Q: The target is a universal stress protein from Myxococcota, possibly a single domain of it: MNVQKMLVAVDYSPCSKNAVEYALFLASKFGARVDLIHAWDRPYYAREHEIVLGKDSGNPKTLTQVLEETALEEMKAFMNTIQVPDGVQVHHRVCSGHVATVVLEILGKDGYDLLVTGTHGRTGFKHMLLGSIAERLVRLSPVPVITVPPADAEKQA

The starting minibinder is: YSFIRLLYRILKKEAEKSDSKSMKKLLKKMSAILDEIDEDELQNPDSPDYKKEEKLFQQMISLLKNR

Predicted starting complex, target first:
Amino acid sequence: MNVQKMLVAVDYSPCSKNAVEYALFLASKFGARVDLIHAWDRPYYAREHEIVLGKDSGNPKTLTQVLEETALEEMKAFMNTIQVPDGVQVHHRVCSGHVATVVLEILGKDGYDLLVTGTHGRTGFKHMLLGSIAERLVRLSPVPVITVPPADAEKQA
Amino acid sequence: YSFIRLLYRILKKEAEKSDSKSMKKLLKKMSAILDEIDEDELQNPDSPDYKKEEKLFQQMISLLKNR
């Protein structure tokens, strides 16, 4: 068994930062590449073609365009908070769509050996052992999944 | 996973251009509401959290369009 390519699902929360840090530690031991993915889902009430910026400048931007640009900026800022071990290659991608669906599709198509994710999102309920997205990923993943819990101090706060 | 936090970031960047004290107070209030939303409940359109997110979205879009 050889782990060469790992996928980490991130939502920019401290729990997902813990997951990335653990994945990077493992990647340094395996000589594996780490790809970070953030998927954002647009609810039905958020119309994708709505112009929200720049309509008076001749360079209008739709809600979808602004959200995509901002998600990429947030990914880059998130990566700046992370120490990458020497010799570990890290790539990132931002996608739109239902989070679990997007991640599972990529795992099936792009040759990943391992999925790493946090157990909870930014504001998930503490009464659940596993957030709803992570639960679905564990249940349906075509590859092994590592779930990384929040730090004990975060759980007690 | 929460698209509303991305939208909040957009609004905050736009508000910083005007340096408005009233907008900063409003953004702080919106941030507090965002922290109360349970993101796991956002998959159910009937949940109070989903409805809270929708109301916040409409307020944010109105503010963006009025700039």

A: All the structures and binding outcomes here are computed predictions, not measurements.

Q: What does E54R do, in the binder's fourth helix?

A: Predicted affinity is about the same. Glu54 rests against the target's Tyr45, and arginine keeps that contact while adding a hydrogen bond to the target's Tyr44. Both side chains have a stretch of carbons that can lie against a ring, which may matter more here than charge. The starting design remains the template, the best so far and the basis for further substitutions.

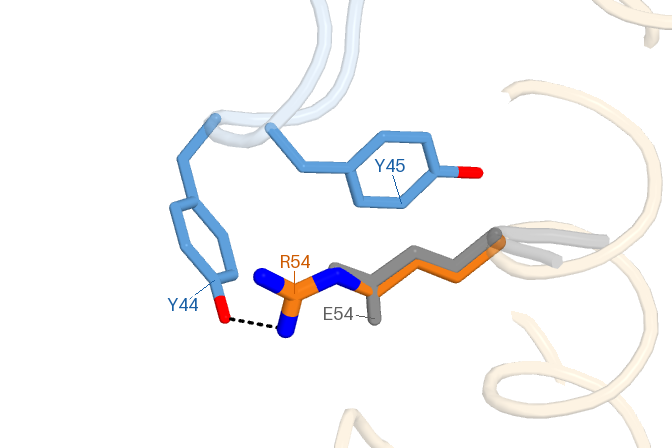
E54R beside the target's Tyr44 and Tyr45, with the old side chain gray, the new one orange and target residues blue. Dashes in these pictures mark polar contacts in a single prediction; the description keeps to bonds found in a majority of the models.

Q: And R5Q/L6Q, in the first helix?

A: The mutant is predicted to bind about as well as the template. Gln5 removes a positive charge from beside the target's Arg122, but only grazes that residue. Leu6 lies against the target's Trp40, Thr70 and Ala71, whereas Gln6 touches the target's Leu67 and hydrogen-bonds to its backbone. The binder's Arg9 also stops packing against the target's Glu74. Reduced repulsion might offset the lost packing, but the effects cannot be separated. Neither substitution is kept.

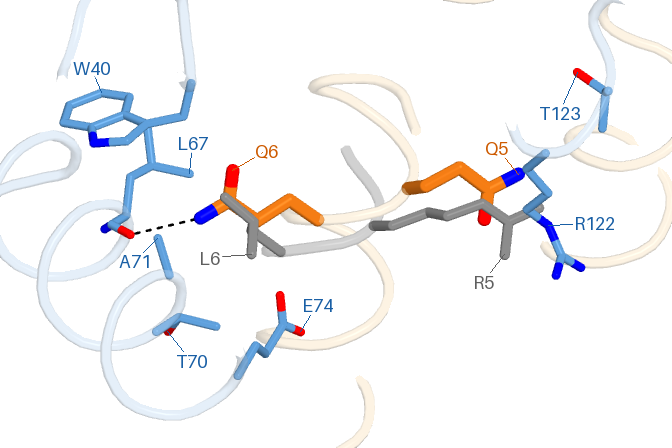
R5Q/L6Q, with target residues including Trp40, Leu67, Thr70 and Arg122.

Q: How does K13R fare, further along that helix?

A: It leaves predicted binding essentially unchanged. Lys13 forms a salt bridge with the target's Glu73, and arginine's broader charged tip reaches Glu74 as well. The binder's Tyr1 and Phe3 also pick up contacts. Lysine may already supply what this acidic patch needs, and it stays.

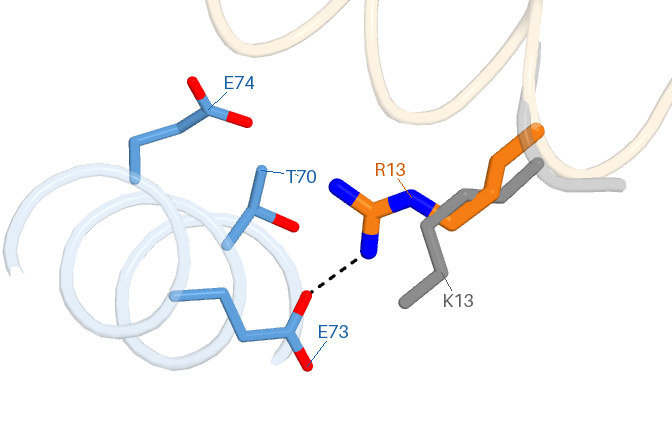
K13R near the target's Thr70, Glu73 and Glu74.

Q: What about E54P?

A: That is a predicted loss, and the model cannot place the binder with confidence. Proline lacks the backbone NH needed for helical hydrogen bonding, so it plausibly distorts the helix that holds Glu54 against the target's Tyr45. Arginine, which suits helices, is tolerated at the same spot. The template keeps Glu54.

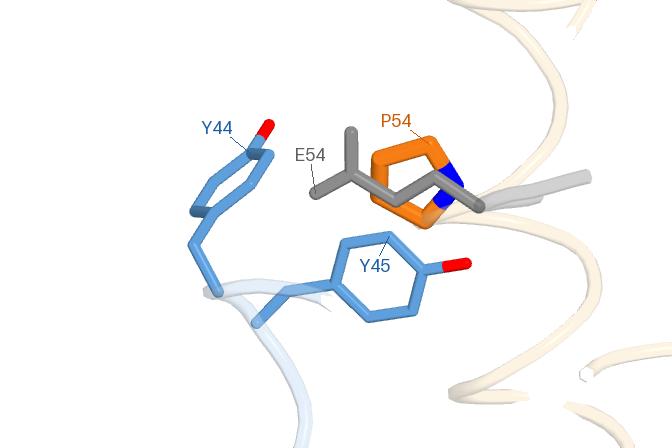
E54P with the target's Tyr44 and Tyr45.

Q: What comes of L6I/I37V?

A: There is no appreciable change in predicted affinity. Ile6 retains leucine's contacts with the target's Trp40 and Thr70, exchanging Ala71 for Leu67. In a binder loop, Ile37's backbone hydrogen-bonds to the target's Thr123, which Val37 only brushes. Elsewhere, the binder's Phe3, Arg9 and Phe57 gain contacts, while Glu14 and Lys65 lose theirs. The pair is not carried forward.

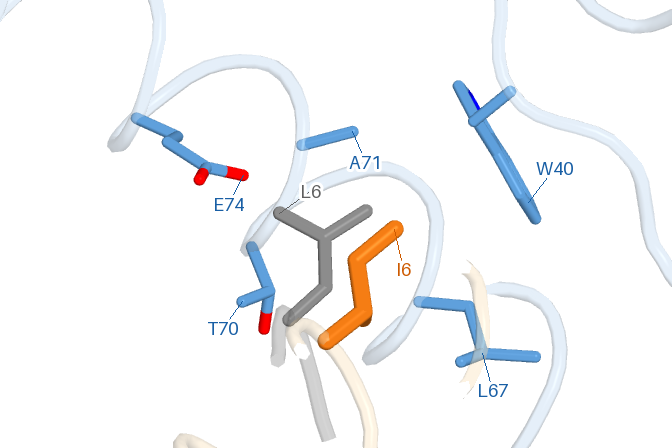
L6I among the target's Trp40, Leu67, Thr70, Ala71 and Glu74.

Q: How does R5E/F57L compare with the template?

A: It is predicted to bind worse, and no reliable pose emerges. Glu5 should complement the target's Arg122 better than arginine does. Leu57 removes an aromatic ring from the fourth helix, where Phe57 sits against the target's Tyr45, Ala46 and Leu63. Losing that ring is a possible cause, though neither substitution is tested alone. Both are dropped.

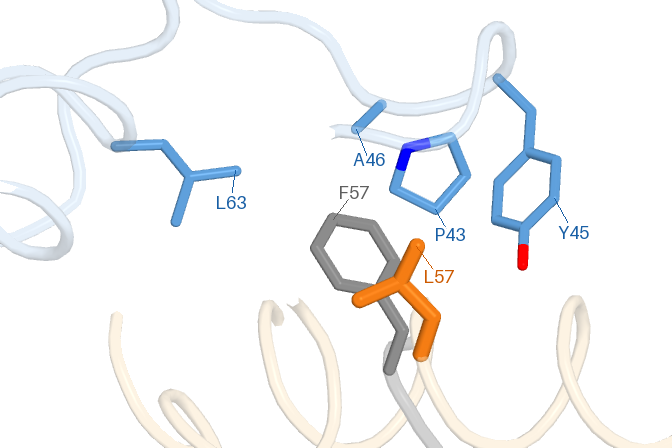
F57L with the target's Pro43, Tyr45, Ala46 and Leu63.

Q: And D40E/E41A, in the third helix?

A: Predicted binding stays about level, although the binder shifts on the target. Asp40 touches and hydrogen-bonds to the target's Ser132, but the longer Glu40 finds no stable partner in this pose. Position 41 has none before or after. The binder's Ile61 gains the target's Ile51, while its Glu14 and Lys65 lose contacts. The template is unchanged.

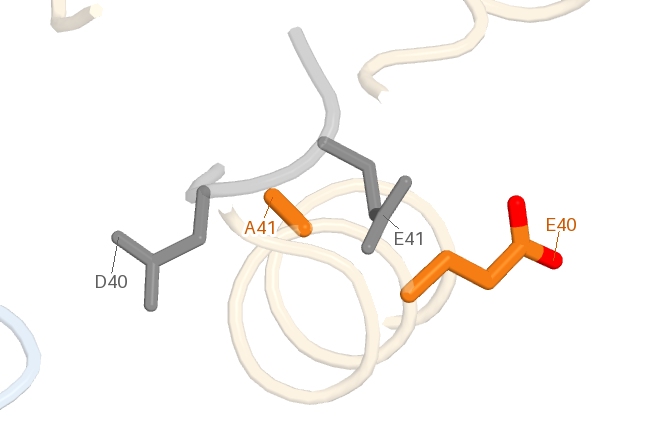
D40E/E41A, with the old binder laid onto the new pose and no target residue close enough to draw.

Q: What does R5D do?

A: It makes little difference to predicted affinity. Aspartate replaces the like-charge pairing with a salt bridge to the target's Arg122, and the binder's Leu34 backbone gains a hydrogen bond to that same arginine. The contacts look more favorable, so they do not explain the flat result. Arg5 stays.

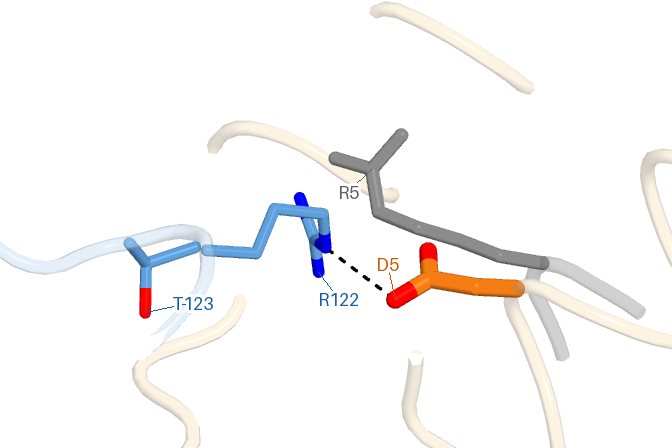
R5D beside the target's Arg122 and Thr123.

Q: What about L64V, near the end of the fourth helix?

A: The mutant is predicted to bind much like the template. Leu64 only skims the target's Val52 and Leu53, while valine settles against Leu53. The binder's Tyr1, Phe3 and Ile61 gain contacts, but Glu14, Phe57 and Lys65 give up some packing. These changes may cancel out, and Leu64 is retained.

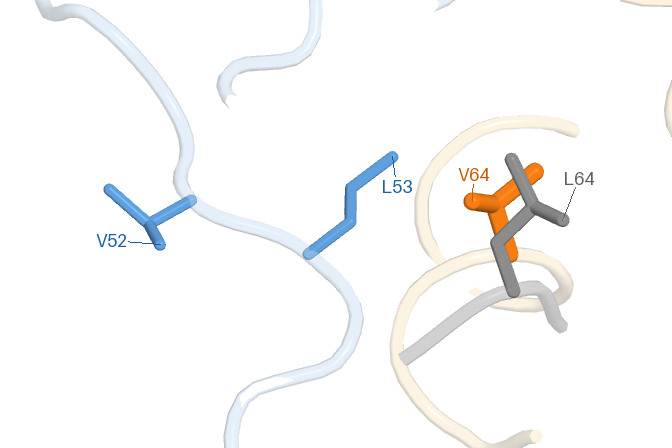
L64V near the target's Val52 and Leu53.

Q: How does I10V fare, in the first helix?

A: It is predicted to improve binding. Ile10 lies against Val66, Leu67 and Thr70 on a target helix. Valine, one carbon smaller, keeps Val66 and Thr70, and the binder's Leu7 now meets Leu67. The smaller hydrophobic side chain may let the two helices nest more comfortably. This mutant becomes the template.

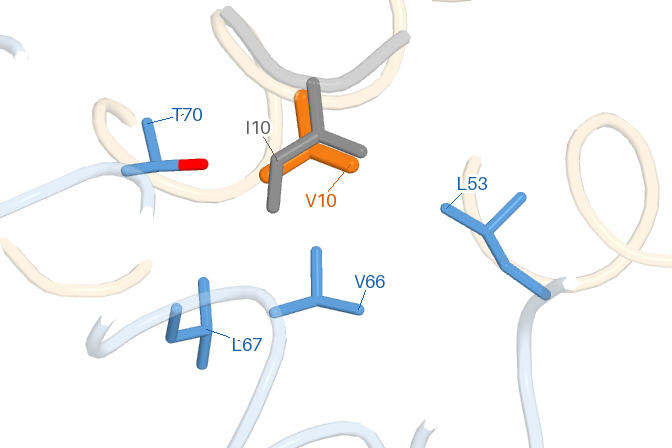
I10V with the target's Leu53, Val66, Leu67 and Thr70.

Q: And F57W on that template?

A: Predicted affinity is lower. Tryptophan keeps the target's Tyr45 and reaches Pro43, but gives up Ala46 and Leu63. The binder's Leu64 and Lys65 gain the target's Val52, yet its Phe3 loses the target's Ala46, and the backbones of its Ile37 and Glu39 lose hydrogen bonds to the target's Thr123. The larger ring system may push the binder out of position. Phe57 stays.

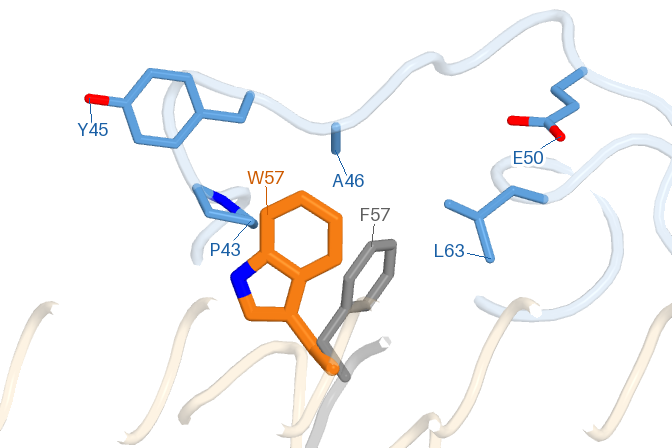
F57W among the target's Pro43, Tyr45, Ala46, Glu50 and Leu63.

Q: What happens with E39T, in the third helix?

A: This substitution is predicted to impair binding. Glu39 hydrogen-bonds through its backbone to the target's Thr123. Threonine bonds to Thr123 through its side chain and packs against it, while the binder's Tyr50 loses the target's Pro43. Threonine branches close to the backbone and favors helices less than glutamate, which might unsettle this segment. It is not kept.

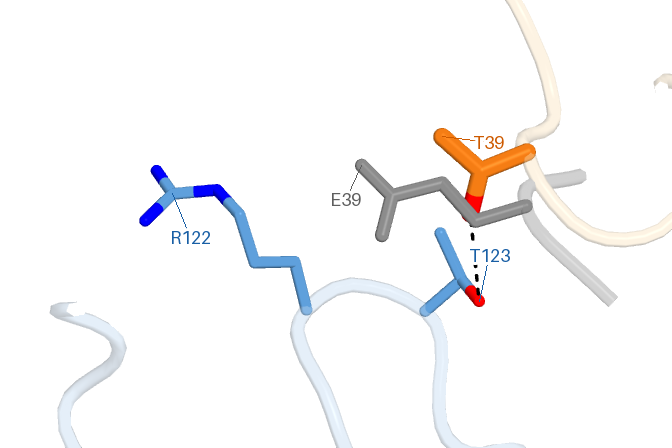
E39T beside the target's Arg122 and Thr123.

Q: What does E54R do with Val10 in place?

A: Predicted affinity again holds about steady. Arginine leans on the target's Tyr45 as glutamate does, this time with no hydrogen bond to Tyr44, and the binder's Tyr50 loses the target's Pro43. Either charge seems acceptable here, and Glu54 remains.

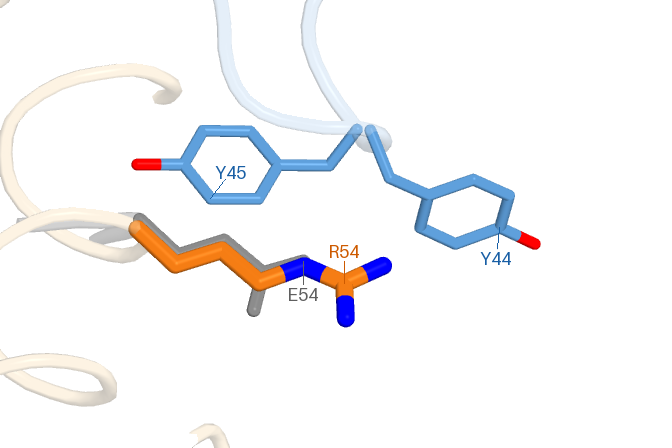
E54R with the target's Tyr44 and Tyr45.

Q: And E53Q, one position earlier?

A: The result is a predicted gain. Glu53 packs against and hydrogen-bonds to the target's Tyr45, and glutamine keeps only the bond. New backbone hydrogen bonds run from the binder's Glu54 to that tyrosine and from its Tyr1 to the target's His38. A neutral amide costs less to shield from water than a charged carboxylate, which may help here. E53Q joins I10V in the template.

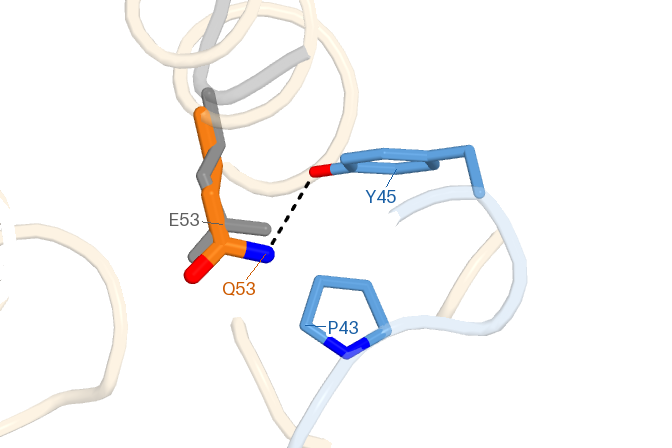
E53Q near the target's Pro43 and Tyr45.

Q: What about D35A, in the second helix?

A: The mutant is predicted to bind worse. Asp35 makes only a glancing contact with the target's Thr123, and alanine makes no lasting one. So small a difference does not explain the result, though the negative charge might matter near the target's Arg122. Asp35 is kept.

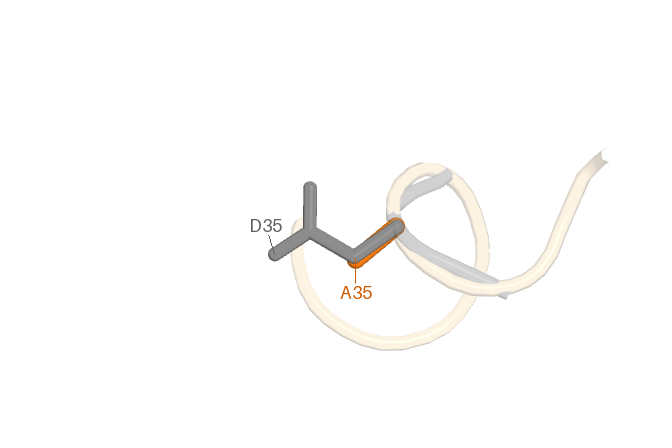
D35A, with no target residue close enough to draw.

Q: How does D40E/F57H turn out?

A: Predicted affinity is higher. In this template, Asp40 touches the target's Gly131 and hydrogen-bonds to both the backbone and side chain of Ser132. Glu40 preserves all this and also packs against Ser132, at the start of a helix, where acidic groups are often favored. His57 keeps a flat ring against the target's Tyr45 but releases Ala46 and Leu63.

The binder's Tyr50 gains a hydrogen bond to the backbone of the target's Tyr44, while its Tyr1 and Ile37 lose contacts with the target's Arg122 and Thr123, respectively. Neither substitution is tested alone, so the credit belongs to the pair, and both enter the template.

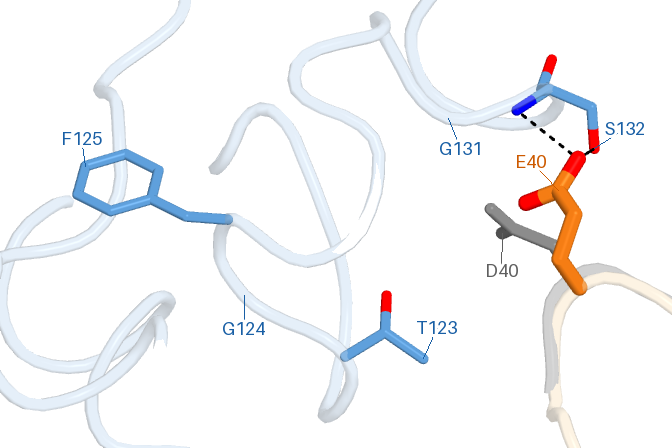
D40E with the target's Thr123, Gly124, Phe125, Gly131 and Ser132.

Q: And F3M/K65W, at opposite ends of the binder?

A: Together they are predicted to impair binding. Phe3 nestles among the target's Trp40, Pro43, Ala46, Leu63 and Leu67, and the more flexible methionine keeps all but Leu63. Trp65 trades lysine's salt bridge with the target's Glu50 and contact with Val52 for packing on Ile51 and Lys55. The binder's Tyr1 also loses hydrogen bonds to the target's Asp11 and His38, although its Gln53 and His57 gain packing. Either substitution could be responsible, and neither is kept.

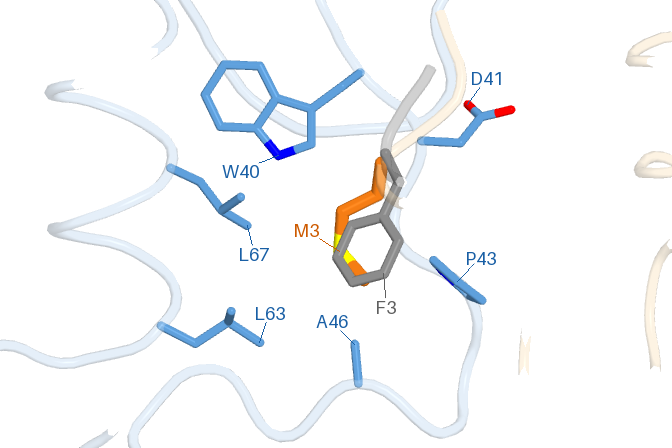
F3M among the target's Trp40, Asp41, Pro43, Ala46, Leu63 and Leu67.

Q: Which design is best overall?

A: The one carrying I10V/D40E/E53Q/F57H. It has a confidently modelled interface and is predicted to bind far better than the start: YSFIRLLYRVLKKEAEKSDSKSMKKLLKKMSAILDEIDEEELQNPDSPDYKKQEKLHQQMISLLKNR

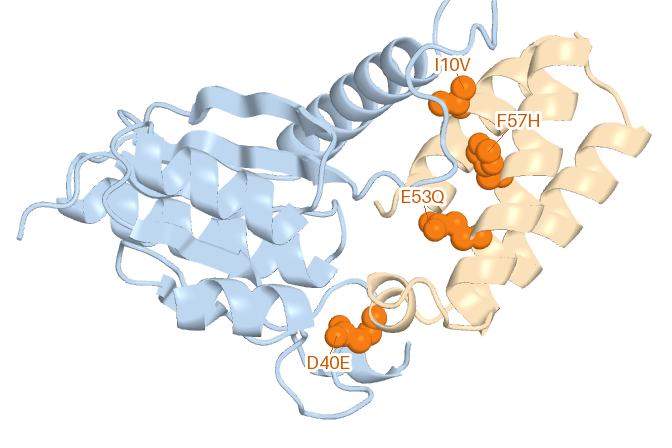
The final complex, with the target pale blue, the binder pale orange and side chains that differ from the start as orange spheres.

Q: What does this target want from a binder?

A: The predictions favor a hydrophobic face on the first helix, with Phe3, Leu6, Leu7 and a compact Val10 covering the target's Trp40 and the helix from Leu63 to Ala71. Beside it, the binder's Arg9 and Lys13 pair with the target's Glu74 and Glu73, and its Tyr1 hydrogen-bonds to the target's Asp11 and His38.

The fourth helix surrounds the target's Tyr45 with Tyr50, a neutral hydrogen-bonding Gln53, a long helix-compatible side chain at 54 and a modest ring at 57. Further along, the binder's Ile61 and Leu64 meet the target's Val52 and Leu53, and its Lys65 pairs with the target's Glu50. An acidic side chain at binder position 40 suits the target's Ser132, with glutamate favored in combination with His57.

In the binder, the predictions argue against proline at 54, tryptophan at 57, threonine at 39 and alanine at 35, as well as the pairs R5E/F57L and F3M/K65W. Extra salt bridges from positions 5 and 13 bring no clear predicted gain, so adding contacts is not enough by itself.